# An antibody Fv against SsrA-binding protein

This site on SsrA-binding protein mixes exposed aromatic rings with acidic and basic side chains, spread over strands, loops and helices. A binder has to cover the nonpolar surfaces while compensating each polar group that it strips of water.

Target sequence: MAPKGSQRVVNKIVAENRKARFNYEIIDTYEAGLVLTGTEVKSLREGKANIAESYASDEGDEIWLINSHLPEYLQANRFNHEPRRRRKLLLNKREINRLRAGINRDGMTLVPLKVYFNEKGRAKLELALAKGKKLHDKRETEKERDWNRQKSRLLKGNSQ

Starting Fv: VH: EVQLVESGGGLVQPGGSLRLSCAASGFTVYNHHIHWVRQAPGKGLEWVAYIYPLKNSKSYADSVKGRFTISADTSKNTAYLQMNSLRAEDTAVYYCARDPPKKTGGRLRASLGGFDYWGQGTLVTVSS VL: DIQMTQSPSSLSASVGDRVTITCRASQSVSNWLAWYQQKPGKAPKLLIYSASSLQSGVPSRFSGSRSGTDFTLTISSLQPEDFATYYCQQYSSLPLTFGQGTKVEIK

A model of the two together, with the target as the first chain:
């Protein structure tokens, strides 16, 4: 078996958001990059991250991971990262357009599922395009309509 | 119009409990970050916690983690701060504050800072 | 935690003066910084977000700027109603942290 000699390190999972599958119907998933500092990469390689209380924020052509916890890297001498720093996600233009279409057209939301190292040894986030399982509740639907109106007013109220 | 009204403050002994309420009107709590910020007498501002019900997300300052619980009842459009095992250093005016999305450079930032509306505050005194 | 250090702790100035308050972050916070004004017995009021964006309804004499980890709130022509304590707040990382405050007194 030729592949066995190369040591398979595919999808070395560091952290999972296990509650996501109870709260959301997963429609599609994407592999997103993470903009990390050097100490954050080293911290992830030690295997102690927590994304259970994190969320992904759709901010136009940027997507950000909020409230993810990457512990300090204990071997750093002078400077370390803040464990709950906001972290930018990396997706190509086509992926961003598809996510935004799902959000705007189909009322879907973004959910972080897991942080892992891929086949190339790079840190990645599995990001889901999902629906909340309570979207059928009329009160939740009205609250989503209010949110969409507020977003629309904010975007329209600013001129260039 | 946007309003936040805190209630539930008072005098309590060390080790006691209080539940603060933040009743919101003019916007929906479900779709906003709601924060608690406290200010000890004669001192500066200290962030305590947030809740973002839409994403089922919350976080706490280390000084209160394990003792305080933030929650929301979206049917009452109200956020809560349950404070247990109170200590003298928890004595402060407690504000709730709204943290809305903001447009910056053509992007709609979800925020987590820049609190545009604050309640009047409710005083919590922890004393023997 | 990111420490926010304000200077000066207090200042006195005359109506019409240009007042500058500085806030230094212990590490980079990018443009994730807000400024608040607080008058005695009142809740804080948002002045500036994203380092330099003026909040709606705030007079144009207030402005914010950034140089690296140093942030500046400027009041171009101090008015009697600007007597207050001013706070900066970083929101790059949780926990959110405030500066210790700068008290501005009108002569």
């Amino acid at each position: 078996m030729a592949p066995k000699g190369s040591q398979r390190v595919v999808n070395k999972i560091v952290a999972e958001n296990r509650k996501a599958r109870f709260n959301y119907e997963i429609i599609d998933t994407y592999e997103a990059g993470l903009v990390l500092t050097g100490t954050e990469v080293k911290s992830l390689r030690e295997g102690k991250a927590n994304i259970a209380e994190s969320y992904a924020s759709d901010e136009g052509d940027e997507i950000w991971l909020i409230n993810s916890h990457l512990p300090e890297y204990l071997q750093a001498n002078r400077f370390n990262h803040e464990p709950r720093r906001r972290r930018k996600l990396l997706l190509n233009k086509r992926e961003i357009n598809r996510l935004r279409a799902g959000i705007n057209r189909d009322g879907m939301t973004l959910v972080p599922l897991k942080v892992y190292f891929n086949e190339k040894g790079r840190a990645k986030l599995e990001l889901a395009l999902a629906k909340g399982k309570k979207l059928h509740d009329k009160r939740e639907t009205e609250k989503e309509r209010d949110w969409n109106r507020q977003k629309s007013r904010l975007l329209k109220g600013n001129s260039q | 119009e946007v309003q936040l009204v805190e209630s539930g403050g008072g005098l309590v002994q060390p080790g006691g409990s209080l539940r603060l309420s933040c009743a919101a009107s003019g916007f929906t709590v479900y779709n906003h970050h709601i924060h608690w910020v406290r200010q000890a007498p004669g001192k500066g501002l200290e962030w305590v916690a947030y809740i973002y019900p839409l994403k089922n997300s919350k976080s706490y300052a280390d000084s209160v983690k394990g003792r305080f619980t933030i929650s929301a009842d979206t049917s009452k459009n109200t956020a809560y701060l349950q404070m247990n095992s109170l200590r003298a250093e928890d004595t402060a005016v407690y504000y709730c504050a709204r943290d809305p999305p903001k447009k910056t450079g053509g992007r709609l930032r979800a925020s987590l800072g820049g609190f545009d509306y604050w309640g009047q505050g409710t005083l919590v005194t922890v004393s023997s | 935690d990111i420490q926010m250090t304000q200077s000066p702790s207090s200042l006195s100035a005359s109506v019409g003066d240009r007042v500058t308050i500085t806030c230094r972050a212990s590490q980079s916070v990018s443009n994730w910084l807000a400024w608040y004004q607080q008058k005695p017995g009142k809740a804080p009021k948002l002045l500036i977000y994203s380092a330099s964006s003026l909040q709606s309804g705030v007079p144009s004499r207030f402005s914010g700027s950034r140089s690296g980890t140093d942030f500046t709130l400027t009041i171009s022509s101090l008015q009697p109603e600007d007597f207050a304590t001013y706070y900066c707040q970083q929101y790059s990382s949780l926990p959110l942290t405030f500066g210790q405050g700068t008290k501005v007194e009108i002569k």

Every structure and binding outcome here is computed, and none comes from an experiment. Binder residues carry H: or L: for the heavy or light chain, and target residues have no prefix. Numbering is sequential along each chain. Each mutant is made from the baseline, the best design so far, and compared with it.

## CDR-L3 and the arginine loop

Changing L:Ser92 to Phe is predicted to boost binding. The serine forms a main-chain hydrogen bond with Arg86. Phenylalanine keeps it and lays its ring against Arg85 and Arg86, while neighbouring L:Ser93 gains a hydrogen bond to the Arg85 backbone. Arginine's methylene chain and flat guanidinium both suit an aromatic partner, which may outweigh the lost contact between H:Leu112 and Ile66. This mutant becomes the baseline.

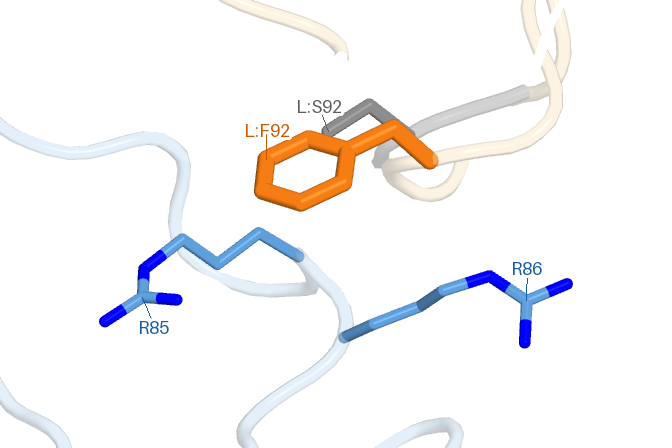
L:Ser92 to Phe, with the old side chain in gray, the new one in orange, and target residues Arg85 and Arg86 in blue. Dashes in these pictures mark polar contacts in a single prediction; only those that persist from model to model count as bonds in the text.

## The heavy-chain loops and Tyr55

Together, H:Tyr52 to Phe in CDR-H2 and H:Leu108 to Glu in CDR-H3 leave predicted binding about the same. Either ring at H:52 rests on Tyr55, suggesting that the hydroxyl is dispensable. The leucine lay against Trp147, whereas the glutamate only grazes Ile103 and Thr109 in a shifted pose. New hydrogen bonds from CDR-H2 to Tyr24 and the Leu110 backbone bring no net gain, and neither substitution is kept.

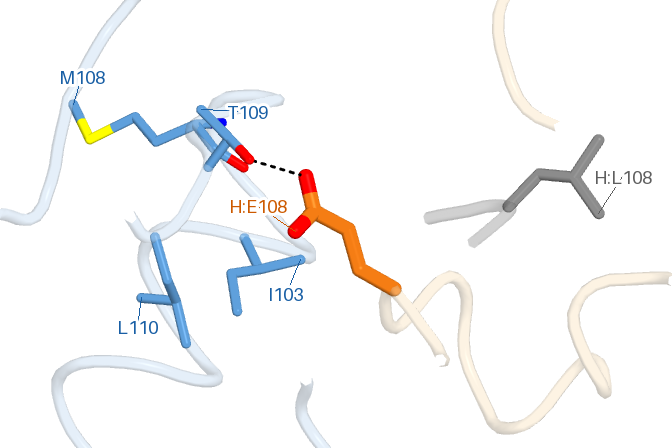
H:Leu108 to Glu near Ile103, Met108, Thr109 and Leu110, with the old binder laid onto the new pose.

With H:Lys55 to Ala in CDR-H2 and L:Leu94 to Phe in CDR-L3, the Fv is more likely to bind, by the model. Alanine gives up the lysine's hydrogen bond to Thr109 but stays against Tyr55, and its backbone now bonds to Tyr24. As the binder resettles, H:Leu54 meets Gly107 and Thr109, H:Asn56 meets Asn23, and H:Lys58 loses a backbone bond to Glu53. The smaller side chain may let the loop sit closer. However, L:Phe94 also adds Ile66 to the leucine's contacts with Asn67 and Arg84, so the credit cannot be assigned. Both substitutions enter the baseline.

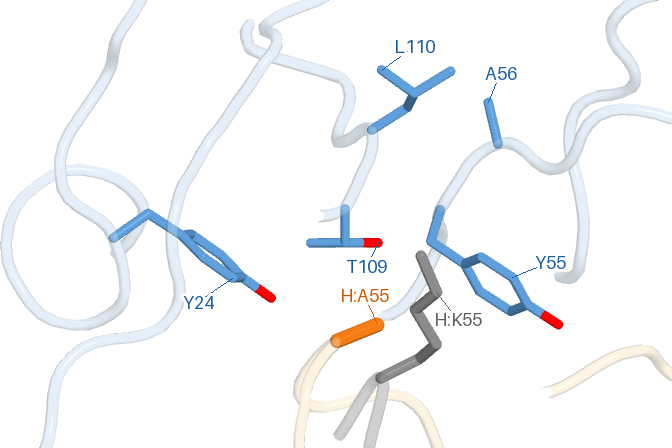
H:Lys55 to Ala among Tyr24, Tyr55, Ala56, Thr109 and Leu110.

## CDR-L1, Trp64 and the surrounding loops

Substituting L:Trp32 to Phe in CDR-L1 makes little difference to predicted binding. The indole lies against Trp64 and Arg86, and the smaller ring keeps both partners while also touching Glu59. Either aromatic seems adequate, and the baseline retains tryptophan.

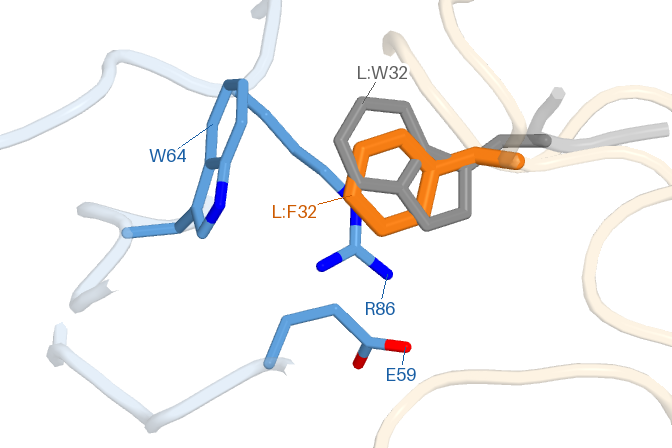
L:Trp32 to Phe beside Glu59, Trp64 and Arg86.

The mutant combining H:Ser57 to Asn, H:Gly105 to Thr, H:Arg109 to Leu and L:Trp32 to Val is expected to be a far weaker binder. It cannot be placed reliably, so only the old contacts offer clues. H:Ser57 touches Tyr55 and hydrogen-bonds to Asn67 and the Glu53 backbone. In CDR-H3, H:Gly105 merely brushes Asn104, but H:Arg109 forms a salt bridge with Asp58. Leucine cannot replace that charge, and valine offers Trp64 no ring, though no single cause is isolated. The baseline stands.

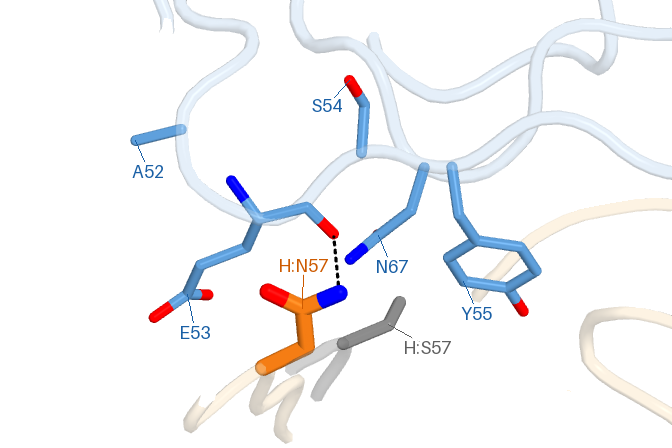
H:Ser57 to Asn with Ala52, Glu53, Ser54, Tyr55 and Asn67.

Combining H:Tyr52 to Phe, H:Pro100 to Gly, L:Ser30 to Tyr and the reversion L:Phe94 to Leu is predicted to boost binding. L:Tyr30 reaches Trp64, where serine had no lasting contact. H:Phe52 stays on Tyr55, and L:Leu94 releases Ile66 while holding Asn67 and Arg84. Neither residue at H:100 in CDR-H3 steadily touches the target, so any effect there is probably indirect. The added aromatic contact is a plausible explanation, though untested alone. All four substitutions pass into the baseline.

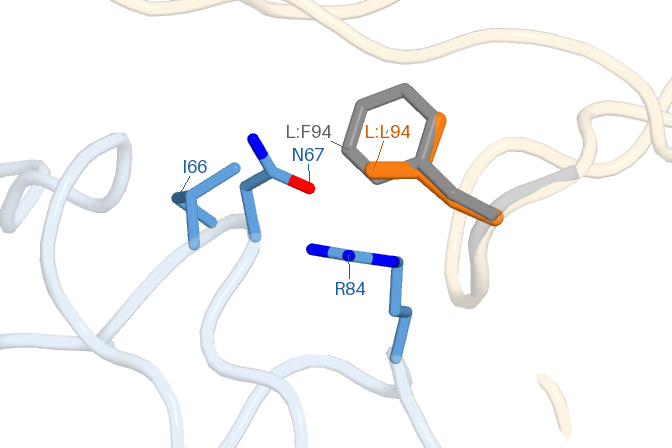
L:Phe94 to Leu beside Ile66, Asn67 and Arg84.

## The target loop from Glu82 to Arg86

The pair L:Phe92 to Gly and L:Leu94 to Gln makes the Fv less likely to bind, by the model. Glycine preserves the main-chain bond to Arg86 but has no side chain to cover the arginines. Glutamine still touches Arg84, yet loses the backbone bond to it and the contact with Asn67. The pose moves, and H:Arg109 leaves Ile103. Reduced nonpolar packing in CDR-L3 probably contributes, and the pair is dropped.

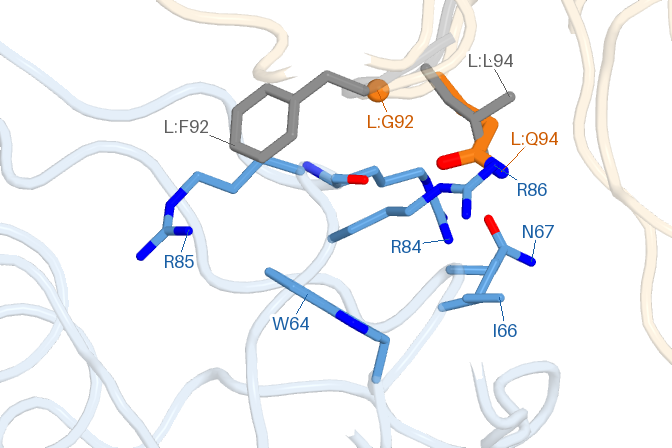
L:Phe92 to Gly and L:Leu94 to Gln with Trp64, Ile66, Asn67, Arg84, Arg85 and Arg86.

Introducing H:Phe52 to Gly, H:Asn56 to Gly, L:Gln27 to Gly and L:Phe92 to Leu is predicted to diminish binding sharply. No dependable pose emerges. The glycines remove, respectively, a ring on Tyr55, an amide bonded to Tyr24 and a CDR-L1 amide bonded to Glu82, and they may also loosen the loops. Leucine takes away the flat surface facing Arg85 and Arg86. These losses cannot be ranked, and the baseline is unchanged.

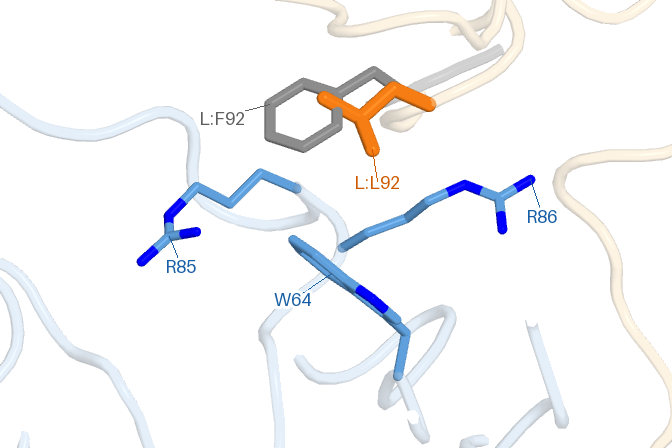
L:Phe92 to Leu near Trp64, Arg85 and Arg86, with the mutant laid onto the earlier design's pose.

## The heavy chain at Tyr24, Asn67 and Asp58

H:Ala55 to Tyr alone gives what is expected to be a much weaker binder. Alanine sits against the target's Tyr55 with its backbone bonded to Tyr24, while the mutant finds no convincing placement. A bulky ring probably does not fit where this loop approaches the target so closely. Alanine stays.

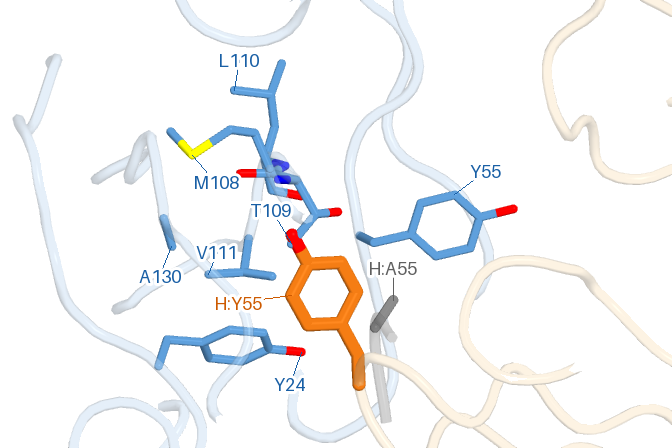
H:Ala55 to Tyr, laid onto the earlier design's pose, near Tyr24, Tyr55, Met108, Thr109 and Leu110.

An Fv carrying H:Tyr50 to His and H:Arg109 to Asp is far less likely to bind, by the model, and its pose is uncertain. In the baseline, H:Tyr50 of CDR-H2 hydrogen-bonds to Asn67, while H:Arg109 pairs with Asp58, lies along Ile103 and bonds to Asn104. Aspartate would bring a like charge toward Asp58, and the shorter histidine may not reach Asn67. Either could matter, and neither is adopted.

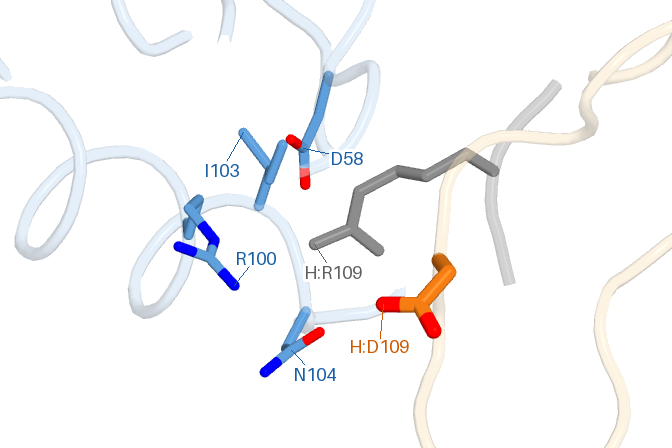
H:Arg109 to Asp, laid onto the earlier design's pose, with Asp58, Arg100, Ile103 and Asn104.

## Ring contacts and backbone hydrogen bonds

Pairing H:Phe52 to Glu with L:Leu94 to Pro is predicted to diminish binding greatly. With no trustworthy pose, the reasons must be inferred. Glutamate puts a charge where a ring covered Tyr55. Proline lacks an amide hydrogen and restricts the main chain, which could break the backbone bond to Arg84. Both are discarded.

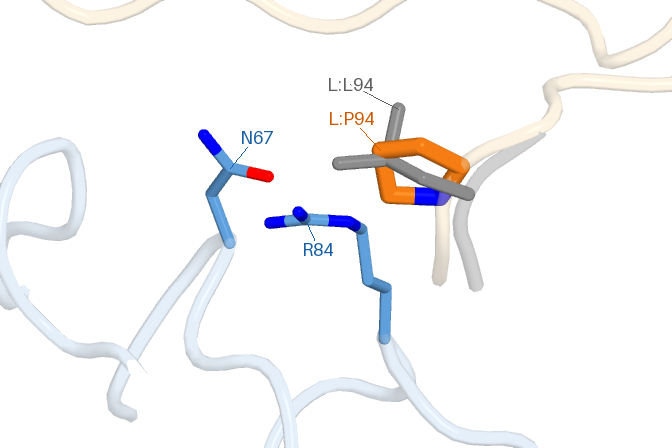
L:Leu94 to Pro beside Asn67 and Arg84, laid onto the earlier design's pose.

The single mutant L:Tyr91 to Trp in CDR-L3 is expected to be a far weaker binder, and no reliable complex is found. The tyrosine bonds to Arg86 through its backbone, which tryptophan could also do, so the contacts do not explain the result. The larger ring might disturb the Fv's own packing. Tyrosine remains.

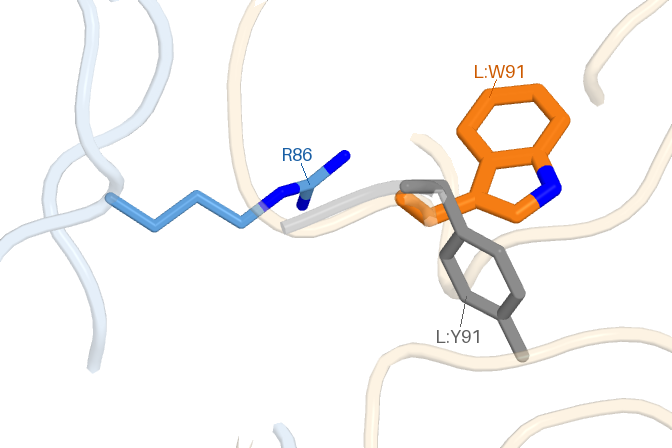
L:Tyr91 to Trp next to Arg86.

With H:Ile34 to Leu, H:Phe52 to Tyr, H:Ser57 to Val and L:Trp32 to Phe, the design is much less likely to bind, by the model. Both aromatic exchanges preserve their contacts and appeared earlier in neutral mutants. Valine touches Glu53 and Tyr55 but lacks serine's hydrogen bonds to Asn67 and the Glu53 backbone. In the altered pose, H:Tyr50 and H:Lys58 also lose their bonds to Asn67, and H:Asn56 its bond to Tyr24. This points toward the missing hydroxyl, although H:34 in CDR-H1, with no steady target contact before or after, could act indirectly. None is carried forward.

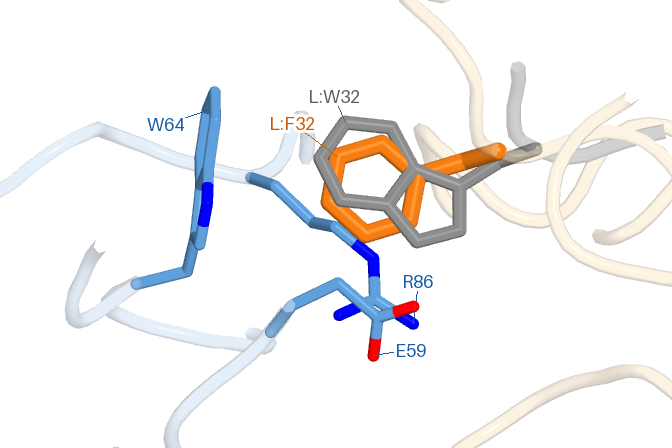
L:Trp32 to Phe with Glu59, Trp64 and Arg86.

## Charged groups across the interface

The set H:Ala55 to Arg, H:Arg107 to Tyr, H:Arg109 to Ile and L:Leu94 to Asp is predicted to diminish binding severely. The binding geometry is left unresolved. Arginine restores bulk near Tyr24 and Tyr55, tyrosine replaces a side chain resting on Asn104, isoleucine cannot pair with Asp58, and aspartate removes nonpolar surface from Asn67 and Arg84. Any attraction between that aspartate and Arg84 does not rescue the combination, and the baseline holds.

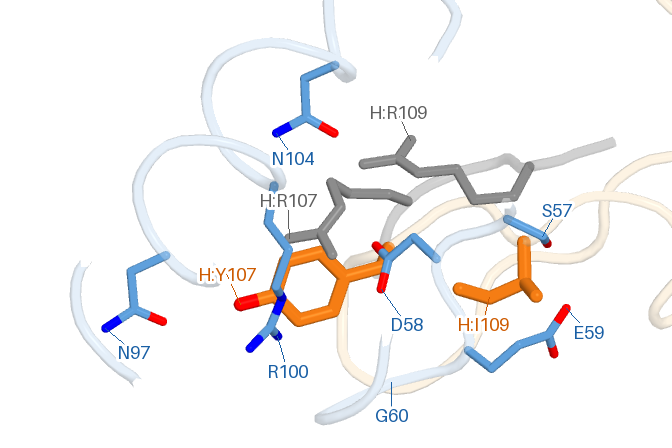
H:Arg107 to Tyr and H:Arg109 to Ile, laid onto the earlier design's pose, near Asp58, Glu59, Arg100 and Asn104.

## What the site asks of a binder

The best design carries H:Tyr52 to Phe, H:Lys55 to Ala, H:Pro100 to Gly, L:Ser30 to Tyr and L:Ser92 to Phe. Its interface is modelled with confidence, and it is expected to be a far stronger binder than the starting Fv.

Final Fv: VH: EVQLVESGGGLVQPGGSLRLSCAASGFTVYNHHIHWVRQAPGKGLEWVAYIFPLANSKSYADSVKGRFTISADTSKNTAYLQMNSLRAEDTAVYYCARDGPKKTGGRLRASLGGFDYWGQGTLVTVSS VL: DIQMTQSPSSLSASVGDRVTITCRASQSVYNWLAWYQQKPGKAPKLLIYSASSLQSGVPSRFSGSRSGTDFTLTISSLQPEDFATYYCQQYFSLPLTFGQGTKVEIK

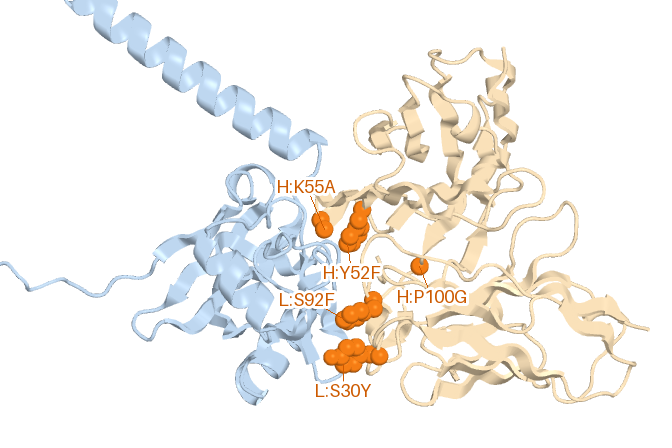
The final complex, with the target in pale blue, the binder in pale orange, and side chains that differ from the start as orange spheres.

On the light chain, the predictions favor aromatic cover for the target's arginines and Trp64. Phenylalanine at L:92 has the clearest support, tryptophan or phenylalanine serves at L:32, and tyrosine at L:30 is supported only in combination. Leucine or phenylalanine at L:94 preserves the backbone pairing with Arg84.

On the heavy chain, they favor a ring at H:52 against Tyr55, a small residue at H:55, hydroxyls at H:50 and H:57 for Asn67, and arginine at H:109 opposite Asp58. Most of these preferences are inferred from combined substitutions.

The clearest things to avoid are tyrosine at H:55 and tryptophan at L:91, each sharply disfavored alone. The predictions also weigh against combinations that trim contacting side chains to glycine, remove the positive charge at H:109, or put proline or a polar residue at L:94.